Reading a nanobody's grip on a helix-turn-helix protein

The most distinctive residue on this patch of the target is an arginine. It sits in a loop beside the end of a helix, long, positively charged and ready to pair with acidic or hydrogen-bonding partners. The target is a transposase helix-turn-helix domain-containing protein from Clupeocephala, a large group of bony fishes, and the sequence used may be only one domain of it. The binder is a nanobody, a single antibody domain that holds its target mainly through three loops, CDR1 to CDR3. Nothing here was measured in a laboratory: the structures, and the verdict on every change, come from computation alone.

Target sequence: MTLDEFETLLGRVEPLITRQDTKMRRAITARESLSLTLRFLATGETYKSLSFQYRIGATTVSDIVKHTCAALHQVLKDDFLKVRNP
Starting binder: EVQLLESGGGLVQAGDSLRLSCAASGRISDDYGMGWFRQAPGKEREFVAAIDLRLDVTYYADSVKGRFTISRDNAKNTVYLQMNSLKPEDTAIYYCAAARRWDFFLRNSEEGYDYWGQGTQVTVSS

Computed backbone of the complex, before any changes:
Amino acid sequence: MTLDEFETLLGRVEPLITRQDTKMRRAITARESLSLTLRFLATGETYKSLSFQYRIGATTVSDIVKHTCAALHQVLKDDFLKVRNP
Amino acid sequence: EVQLLESGGGLVQAGDSLRLSCAASGRISDDYGMGWFRQAPGKEREFVAAIDLRLDVTYYADSVKGRFTISRDNAKNTVYLQMNSLKPEDTAIYYCAAARRWDFFLRNSEEGYDYWGQGTQVTVSS
């Protein structure tokens, strides 16, 4: 995935994850959430391995992957509907 | 403006089930999140469960995972908390909360929620 493709995807996914950046002070960002989730999907790494890589708890990784996958599914569903309805 | 009204609380025995309802008056859109919190006597209010209404994704406190289920009706105006295998430790006032715009990172924090109900008492006897 190119940097431009990642940035486009991030712009579509971010509104489904967060409403305000400042409320998460030292929390993982929407960008990092997408990066972590794409890595999980591409490699099949364990939640514990991702926990180490991103320096967050394994249960938080699980929640991030679940939420971000749901957001990705919504974005892809919207694209599919647009293509099939022209 | 949204107002929340909880119902379904009561006195039950350990091992019983209860279903709490939270009815929203006013407009709830898909970008809202809803949650349940509880406060036992002498303790701080704690997170129980949340649902992202846009993505239909749910989250639970570890102490209730596998026993409690948050869900919603088709009209998205009512959220439920199905509480199974109740324990005396579940005794608390249960509050419904709504977040005007969902923020995943605040899913389990009081500050992530803009509207609160008055609460409904759940008492679990041994």
């Amino acid at each position: 995935m190119t940097l431009d493709e990642f940035e486009t995807l991030l712009g579509r996914v971010e509104p489904l994850i967060t409403r305000q950046d400042t409320k998460m002070r030292r929390a993982i960002t929407a960008r990092e959430s997408l990066s972590l989730t794409l890595r999980f999907l591409a490699t099949g790494e364990t939640y514990k391995s991702l926990s180490f890589q991103y320096r967050i708890g394994a249960t938080t990784v699980s929640d991030i992957v679940k939420h971000t996958c749901a957001a990705l599914h919504q974005v892809l569903k919207d694209d599919f509907l647009k293509v099939r309805n022209p | 403006e949204v107002q929340l009204l909880e119902s379904g609380g009561g006195l039950v025995q350990a091992g019983d089930s209860l279903r709490l309802s939270c009815a929203a008056s006013g407009r709830i859109s898909d970008d809202y999140g809803m949650g349940w919190f509880r406060q036992a006597p002498g303790k701080e209010r704690e997170f129980v469960a949340a649902i992202d209404l846009r993505l239909d994704v749910t989250y639970y406190a570890d102490s209730v995972k596998g026993r409690f289920t948050i869900s919603r009706d088709n009209a998205k105006n009512t959220v439920y908390l199905q509480m199974n295998s109740l324990k005396p430790e579940d005794t608390a006032i249960y509050y419904c909360a709504a977040a005007r715009r969902w923020d995943f990172f605040l899913r389990n924090s009081e500050e992530g929620y803009d509207y609160w109900g008055q609460g409904t008492q759940v008492t679990v006897s041994s």

Residues are numbered sequentially along each chain. The arginine is the target's R19. In the starting model, the binder's CDR3 surrounds it: D103 and D114 bring negative charge, while the backbones of R101 and G112 hydrogen-bond to it. A second area lies on a target helix, where K66, H67, A70, A71 and Q74 meet the binder's CDR2, chiefly L55 and Y59. Between the two, the binder's F104 and F105 pack on hydrophobic residues such as I17 and I28, and R107 forms a salt bridge with the target's D63. Each mutant below is compared with the working design, the best version so far.

The first change was D52→H in CDR2. D52 packed on the target's H67. The swap was predicted to be neutral, and the working design stayed as it was. H52 still packed on H67, so the aspartate's negative charge was probably not essential here.

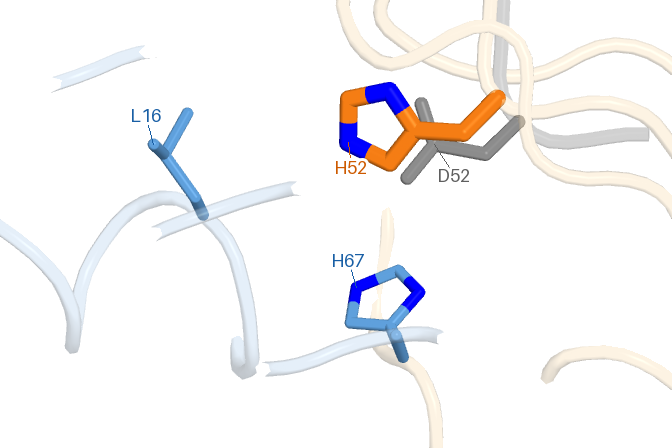
Close-up of D52→H, with the old side chain in gray, the new one in orange and the target's L16 and H67 in blue. Dashes in these pictures mark polar contacts in a single prediction; the text counts only contacts that most of the models share.

Next came D103→A, in the middle of CDR3. D103 hydrogen-bonded to the target's T18 and to the backbone of R19, and packed on both residues. The modelled interface deteriorated, and the change was dropped. The model could no longer place the mutant with confidence. Alanine has neither the charge nor the hydrogen-bonding side chain of aspartate, which is the likely reason.

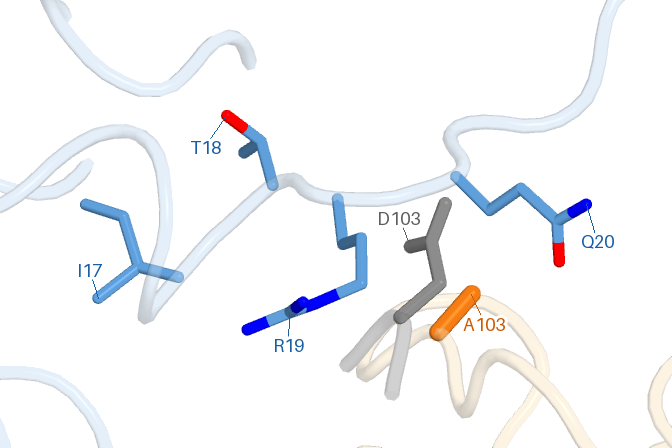
Close-up of D103→A beside the target's I17, T18, R19 and Q20.

L106→H tested a CDR3 leucine that packed on the target's M24. This change was tolerated in the prediction, with no real gain, so L106 stayed. H106 kept the contact with M24 and added a hydrogen bond to the backbone of R25. Elsewhere, the binder's Y59 stopped packing on K66 and F104 on I17, losses that may have offset the new bond.

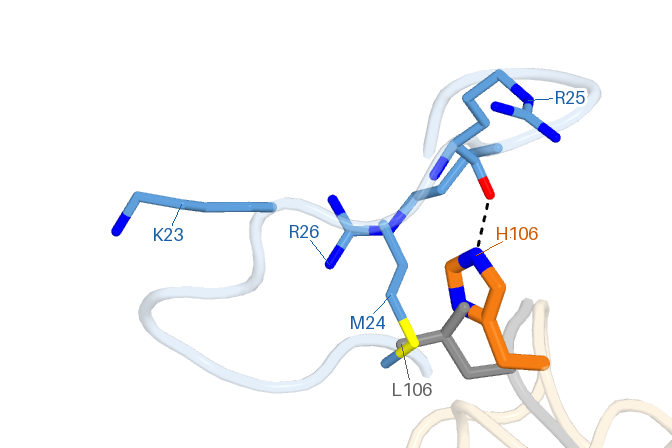
Close-up of L106→H with the target's K23, M24, R25 and R26.

G112→Y put a large aromatic side chain near the end of CDR3, where glycine had offered only its backbone, hydrogen-bonded to the target's R19. The change was predicted to be deleterious and was not kept. No reliable placement came back for the mutant. Glycine has no side chain to accommodate, so the added bulk is a plausible culprit.

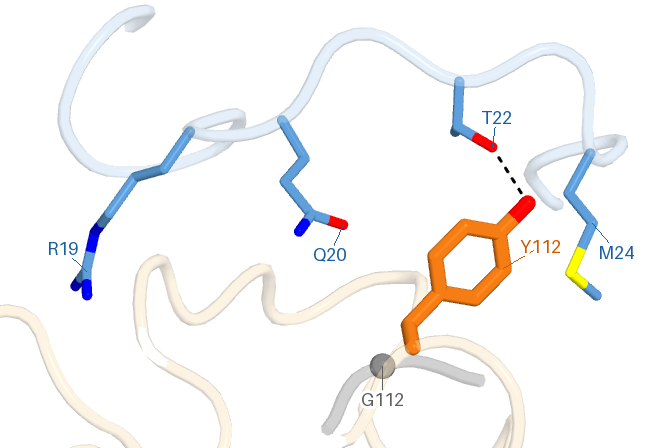
Close-up of G112→Y and the target's R19, Q20, T22 and M24.

A triple mutant, D52→W/G112→F/D114→P, followed. In the working design D52 packed on the target's H67, G112 made its backbone hydrogen bond to R19, and D114 formed a salt bridge with R19. Together the three changes were predicted to be severely damaging, and all were discarded. The binding pose was lost to the model. Proline cannot carry D114's negative charge, but the trial cannot say which change did the harm.

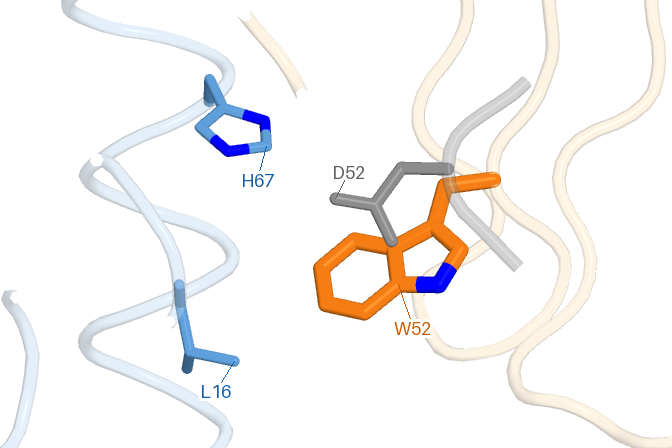
Close-up of D52→W, from the triple mutant, with the target's L16 and H67.

Another CDR3 triple was W102→F/L106→R/R107→F. W102 had packed on the target's H67, L106 on M24, and R107 on D63, with which it also formed a salt bridge. The modelled interface deteriorated sharply, and the working design was left unchanged. The prediction offered no trustworthy arrangement of the mutant. Phenylalanine cannot make R107's salt bridge, though the blame cannot be divided among the three changes.

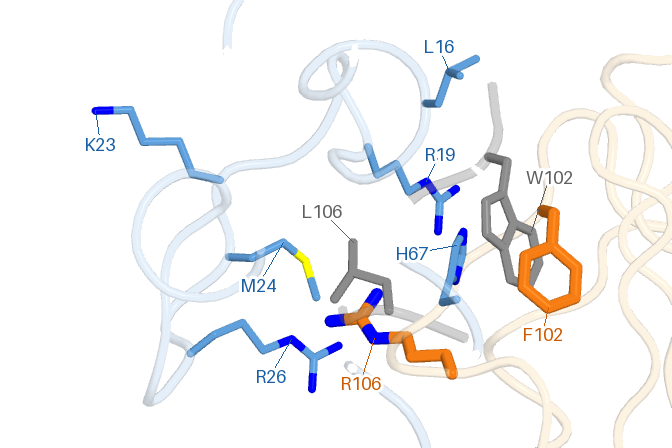
Close-up of L106→R and W102→F with the target's L16, R19, K23, M24, R26 and H67.

L106→F returned to the leucine that packed on M24, this time with an aromatic ring. The result was predicted to be neutral, and leucine remained. F106 reached further, packing on the target's T22, M24, R25 and R26, and D103 gained a hydrogen bond to the backbone of Q20. In CDR2, however, D52 and L55 both lost their packing on H67. Wider contact in one place seems to have been paid for in another.

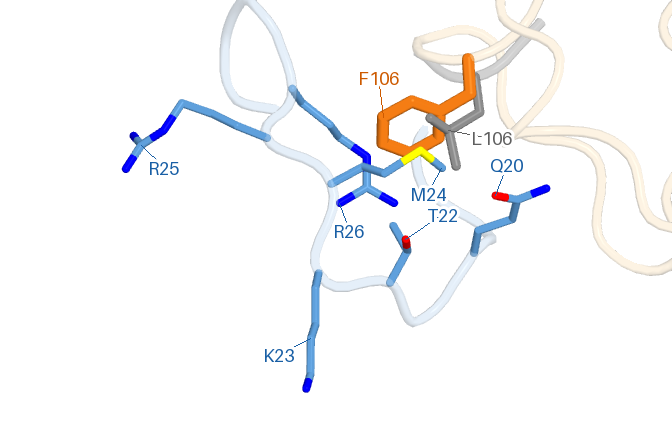
Close-up of L106→F among the target's Q20, T22, K23, M24, R25 and R26.

L106→T shortened the same side chain and made it more polar. Once again the change was tolerated without benefit, and L106 was kept. T106 made no lasting contact with the target, and F105 lost its packing on T29. Since the prediction hardly moved, the leucine's contact with M24 probably contributed little.

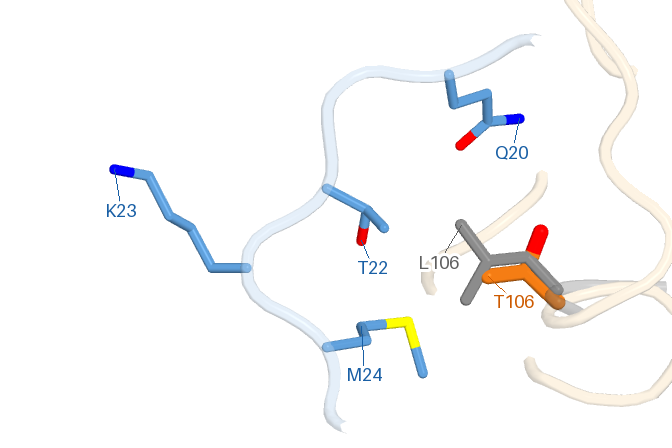
Close-up of L106→T with the target's Q20, T22, K23 and M24.

The mutant L55→F/Y59→R/Y113→H changed two CDR2 residues and one in CDR3. L55 packed on the target's H67, A70, A71 and Q74. Y59 packed on D63, K66 and H67 and hydrogen-bonded to H67, while Y113 had no steady contact. The combination was predicted to be strongly deleterious, so none of it was carried forward. The model could not settle on a pose. R59 would bring positive charge towards K66, a possible problem, but the three effects were never separated.

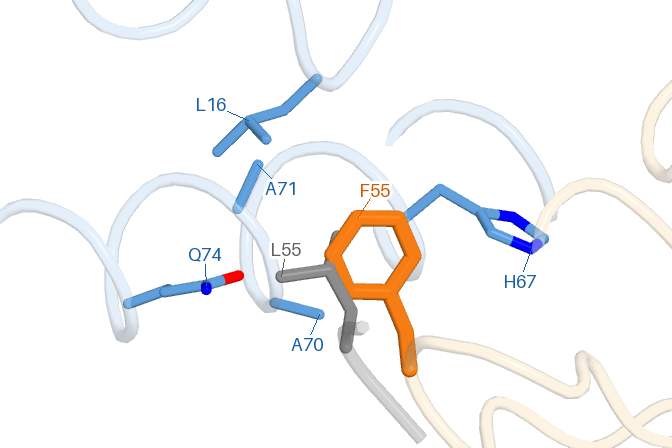
Close-up of L55→F, from the triple mutant, with the target's L16, H67, A70, A71 and Q74.

F105→L replaced a CDR3 ring that packed on the target's I17, T18, I28 and T29. The predicted effect was neutral, and phenylalanine stayed. The binder shifted on the target: L105 now packed on R19 and T60, D103 formed a salt bridge with R19, and Y59 lost its packing on D63 and K66. Leucine is still hydrophobic, which may be why the swap was tolerated.

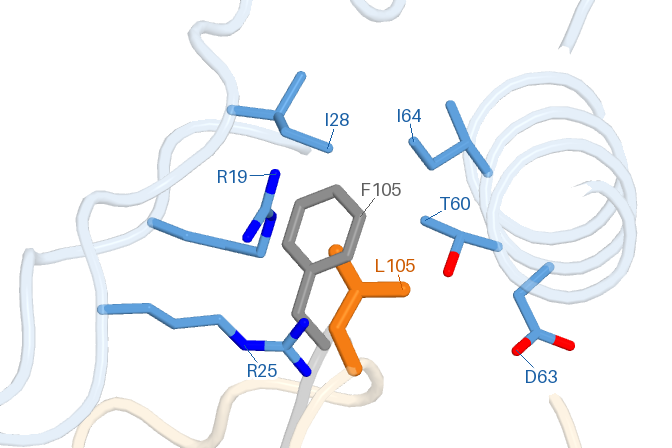
Close-up of F105→L, with the old binder laid onto the new pose and the target's R19, R25, I28, T60, D63 and I64 shown.

G112→K revisited the glycine whose backbone hydrogen-bonded to R19, now with a long, charged side chain. The modelled interface deteriorated badly, and glycine was retained. No dependable pose emerged. Lysine adds bulk, as tyrosine did, and also sets a positive charge near the target's own arginine.

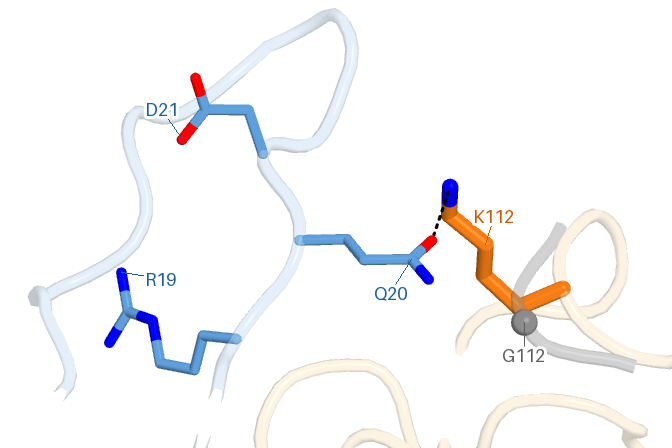
Close-up of G112→K with the target's R19, Q20 and D21.

T58→D placed a negative charge in CDR2, where the backbone of T58 hydrogen-bonded to the target's K66. The change was predicted to be neutral and was not adopted. D58 kept the backbone bond and gained a salt bridge with K66, as opposite charges would suggest. Y59, though, no longer packed on K66, which may have cancelled the gain.

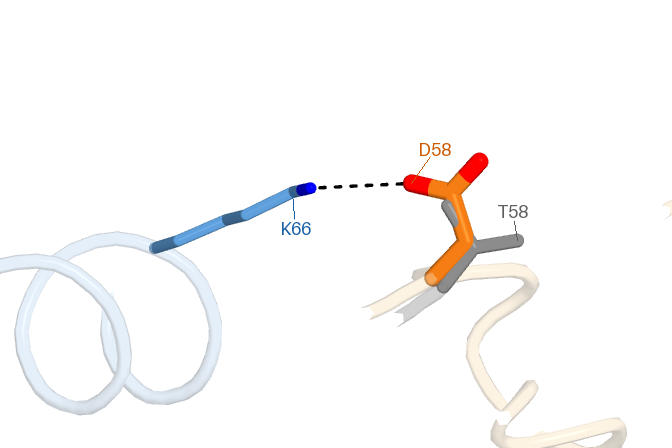
Close-up of T58→D and the target's K66.

Y59→F removed a single hydroxyl group from a ring that packed on D63, K66 and H67 and hydrogen-bonded to H67. It was predicted to be beneficial, and F59 joined the working design. The ring kept all its packing but gave up its hydrogen bond, while D52 gained one to H67. A less polar ring may suit this spot, although the contacts alone do not explain the improvement.

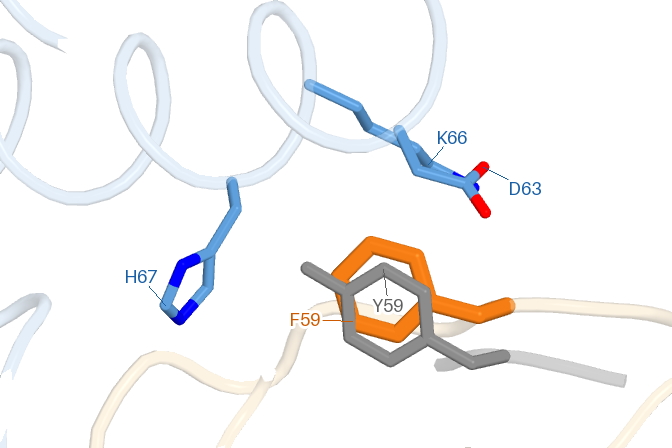
Close-up of Y59→F with the target's D63, K66 and H67.

With F59 in place, L55→K was tried. L55 now packed on the target's L16, A70 and A71. The change was predicted to be highly damaging, and L55 stayed. The model lost its confident pose. A charged lysine is a poor replacement for a hydrophobic side chain against leucine and alanine, which probably explains the fall.

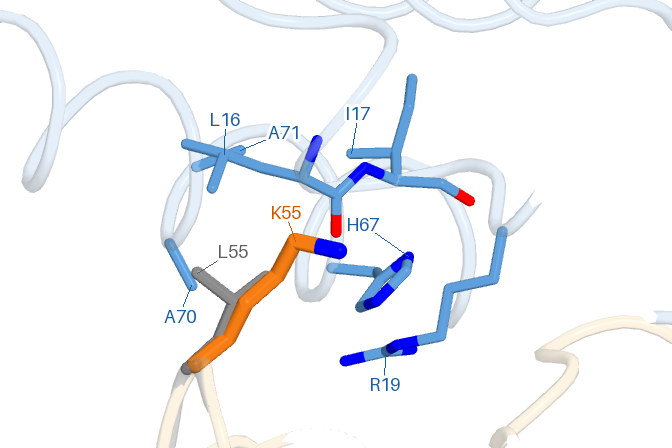
Close-up of L55→K, with the mutant laid onto the earlier design's pose and the target's L16, I17, R19, H67, A70 and A71 shown.

F105→P came next. In the updated working design, F105 packed on the target's R26 and I28. The modelled interface deteriorated, and the phenylalanine was kept. P105 had only a marginal contact with I17, and F59 lost its packing on K66. Proline is smaller and not aromatic, so it likely could not replace the ring's contacts.

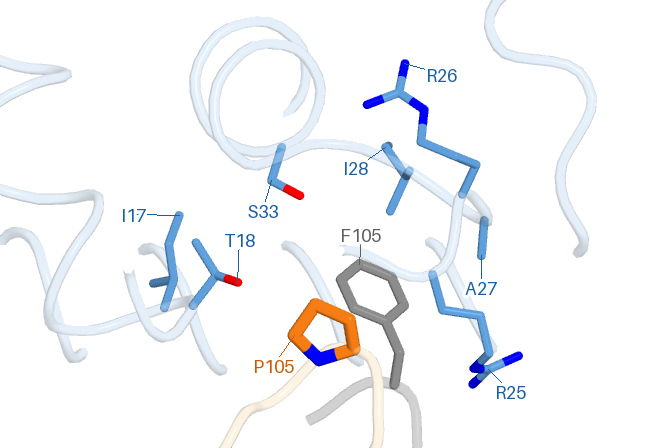
Close-up of F105→P with the target's I17, T18, R25, R26, A27, I28 and S33.

F105→W enlarged the same ring, starting from the same contacts with R26 and I28. This was predicted to be advantageous, and W105 entered the working design. The tryptophan held both contacts and added A27, T60 and I64. Its larger aromatic surface is the likely reason.

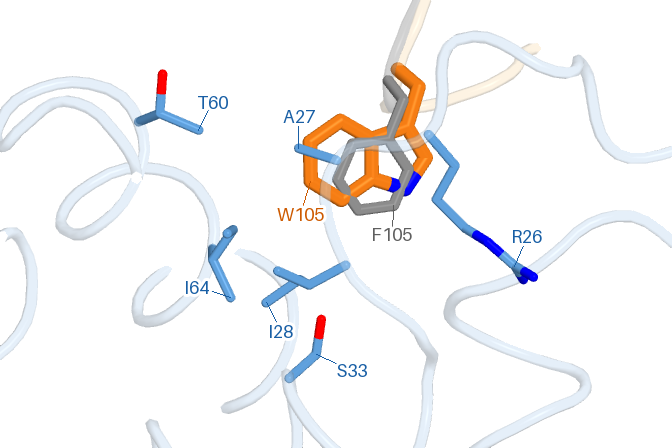
Close-up of F105→W with the target's R26, A27, I28, S33, T60 and I64.

D30→S/L55→W/N108→D changed one residue in each of CDR1, CDR2 and CDR3. L55 packed on the target's L16, A70 and A71, while D30 and N108 had no steady contact. The modelled interface improved, and all three changes were carried forward. W55 kept L55's contacts and added H67, while S30 and D108 still did not touch the target. D103 also gained contacts with R19. The larger ring at 55 may have helped, but the three changes were never tested apart.

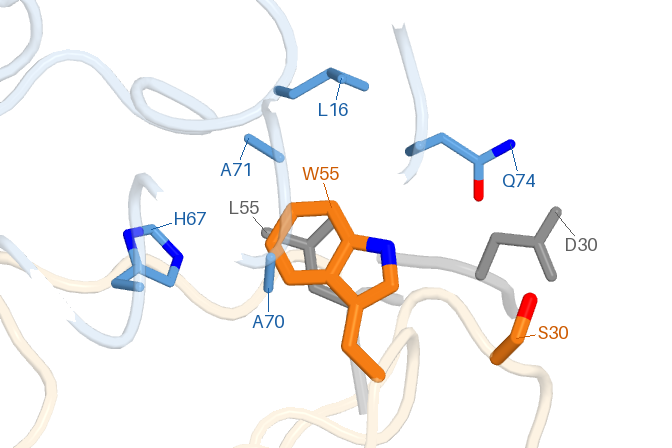
Close-up of L55→W and D30→S with the target's L16, H67, A70, A71 and Q74.

V57→H altered a CDR2 valine that packed on the target's K66. The change was predicted to be severely deleterious, and valine stayed. The mutant had no credible pose. Histidine is larger and more polar than valine, which may be the difficulty, though no other side chain was tried here.

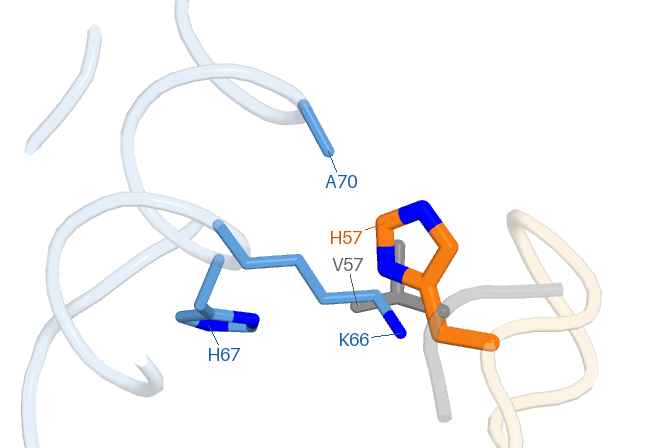
Close-up of V57→H with the target's K66, H67 and A70.

The overall best is therefore the working design that carries Y59→F, F105→W, D30→S, L55→W and N108→D. Its modelled interface is far better than that of the starting binder, and its pose is predicted with confidence.

Best design: EVQLLESGGGLVQAGDSLRLSCAASGRISSDYGMGWFRQAPGKEREFVAAIDLRWDVTFYADSVKGRFTISRDNAKNTVYLQMNSLKPEDTAIYYCAAARRWDFWLRDSEEGYDYWGQGTQVTVSS

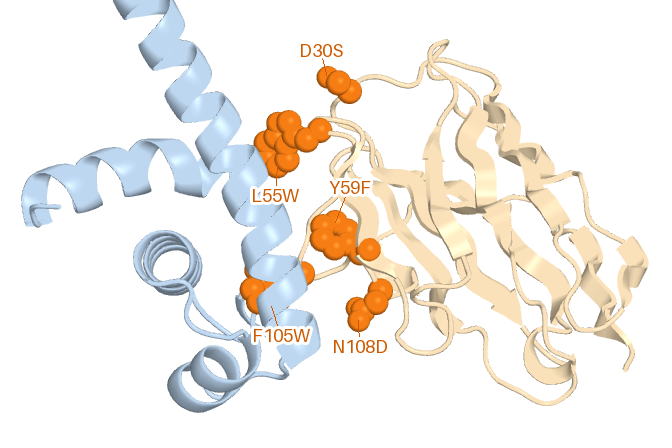
The whole final complex, with the target in pale blue, the binder in pale orange and the side chains that differ from the start as orange spheres.

What does this target seem to want from a binder? Around R19, the predictions favor an acidic side chain at 103, where alanine did worse. In the final model D103 hydrogen-bonds to the backbones of R19 and Q20, and D31 adds a salt bridge with R19. Position 112 is best left as glycine, since both tyrosine and lysine did worse there.

On the helix carrying H67, A70 and A71, position 55 calls for a hydrophobic side chain. Lysine failed badly, while tryptophan arrived in an improved combination; phenylalanine appeared only in a failed one, so it remains unjudged. Position 59 favors phenylalanine over tyrosine, and position 57 favors valine over histidine.

Near R26, A27, I28 and I64, position 105 favors a broad aromatic ring: tryptophan beat phenylalanine, leucine was merely tolerated and proline did worse. Position 106 is more forgiving, as histidine, phenylalanine and threonine were all neutral; arginine was seen only in a failed combination. Positions 52 and 58 each accepted one change without gain. R107 keeps its salt bridge with D63 in the final model, and is worth preserving even though its role was never isolated.

The things to avoid are losing the acid at 103, adding a side chain at 112 and placing a positive charge at 55. New contacts alone are also a poor guide: several neutral mutants gained a bond in one place and lost packing in another.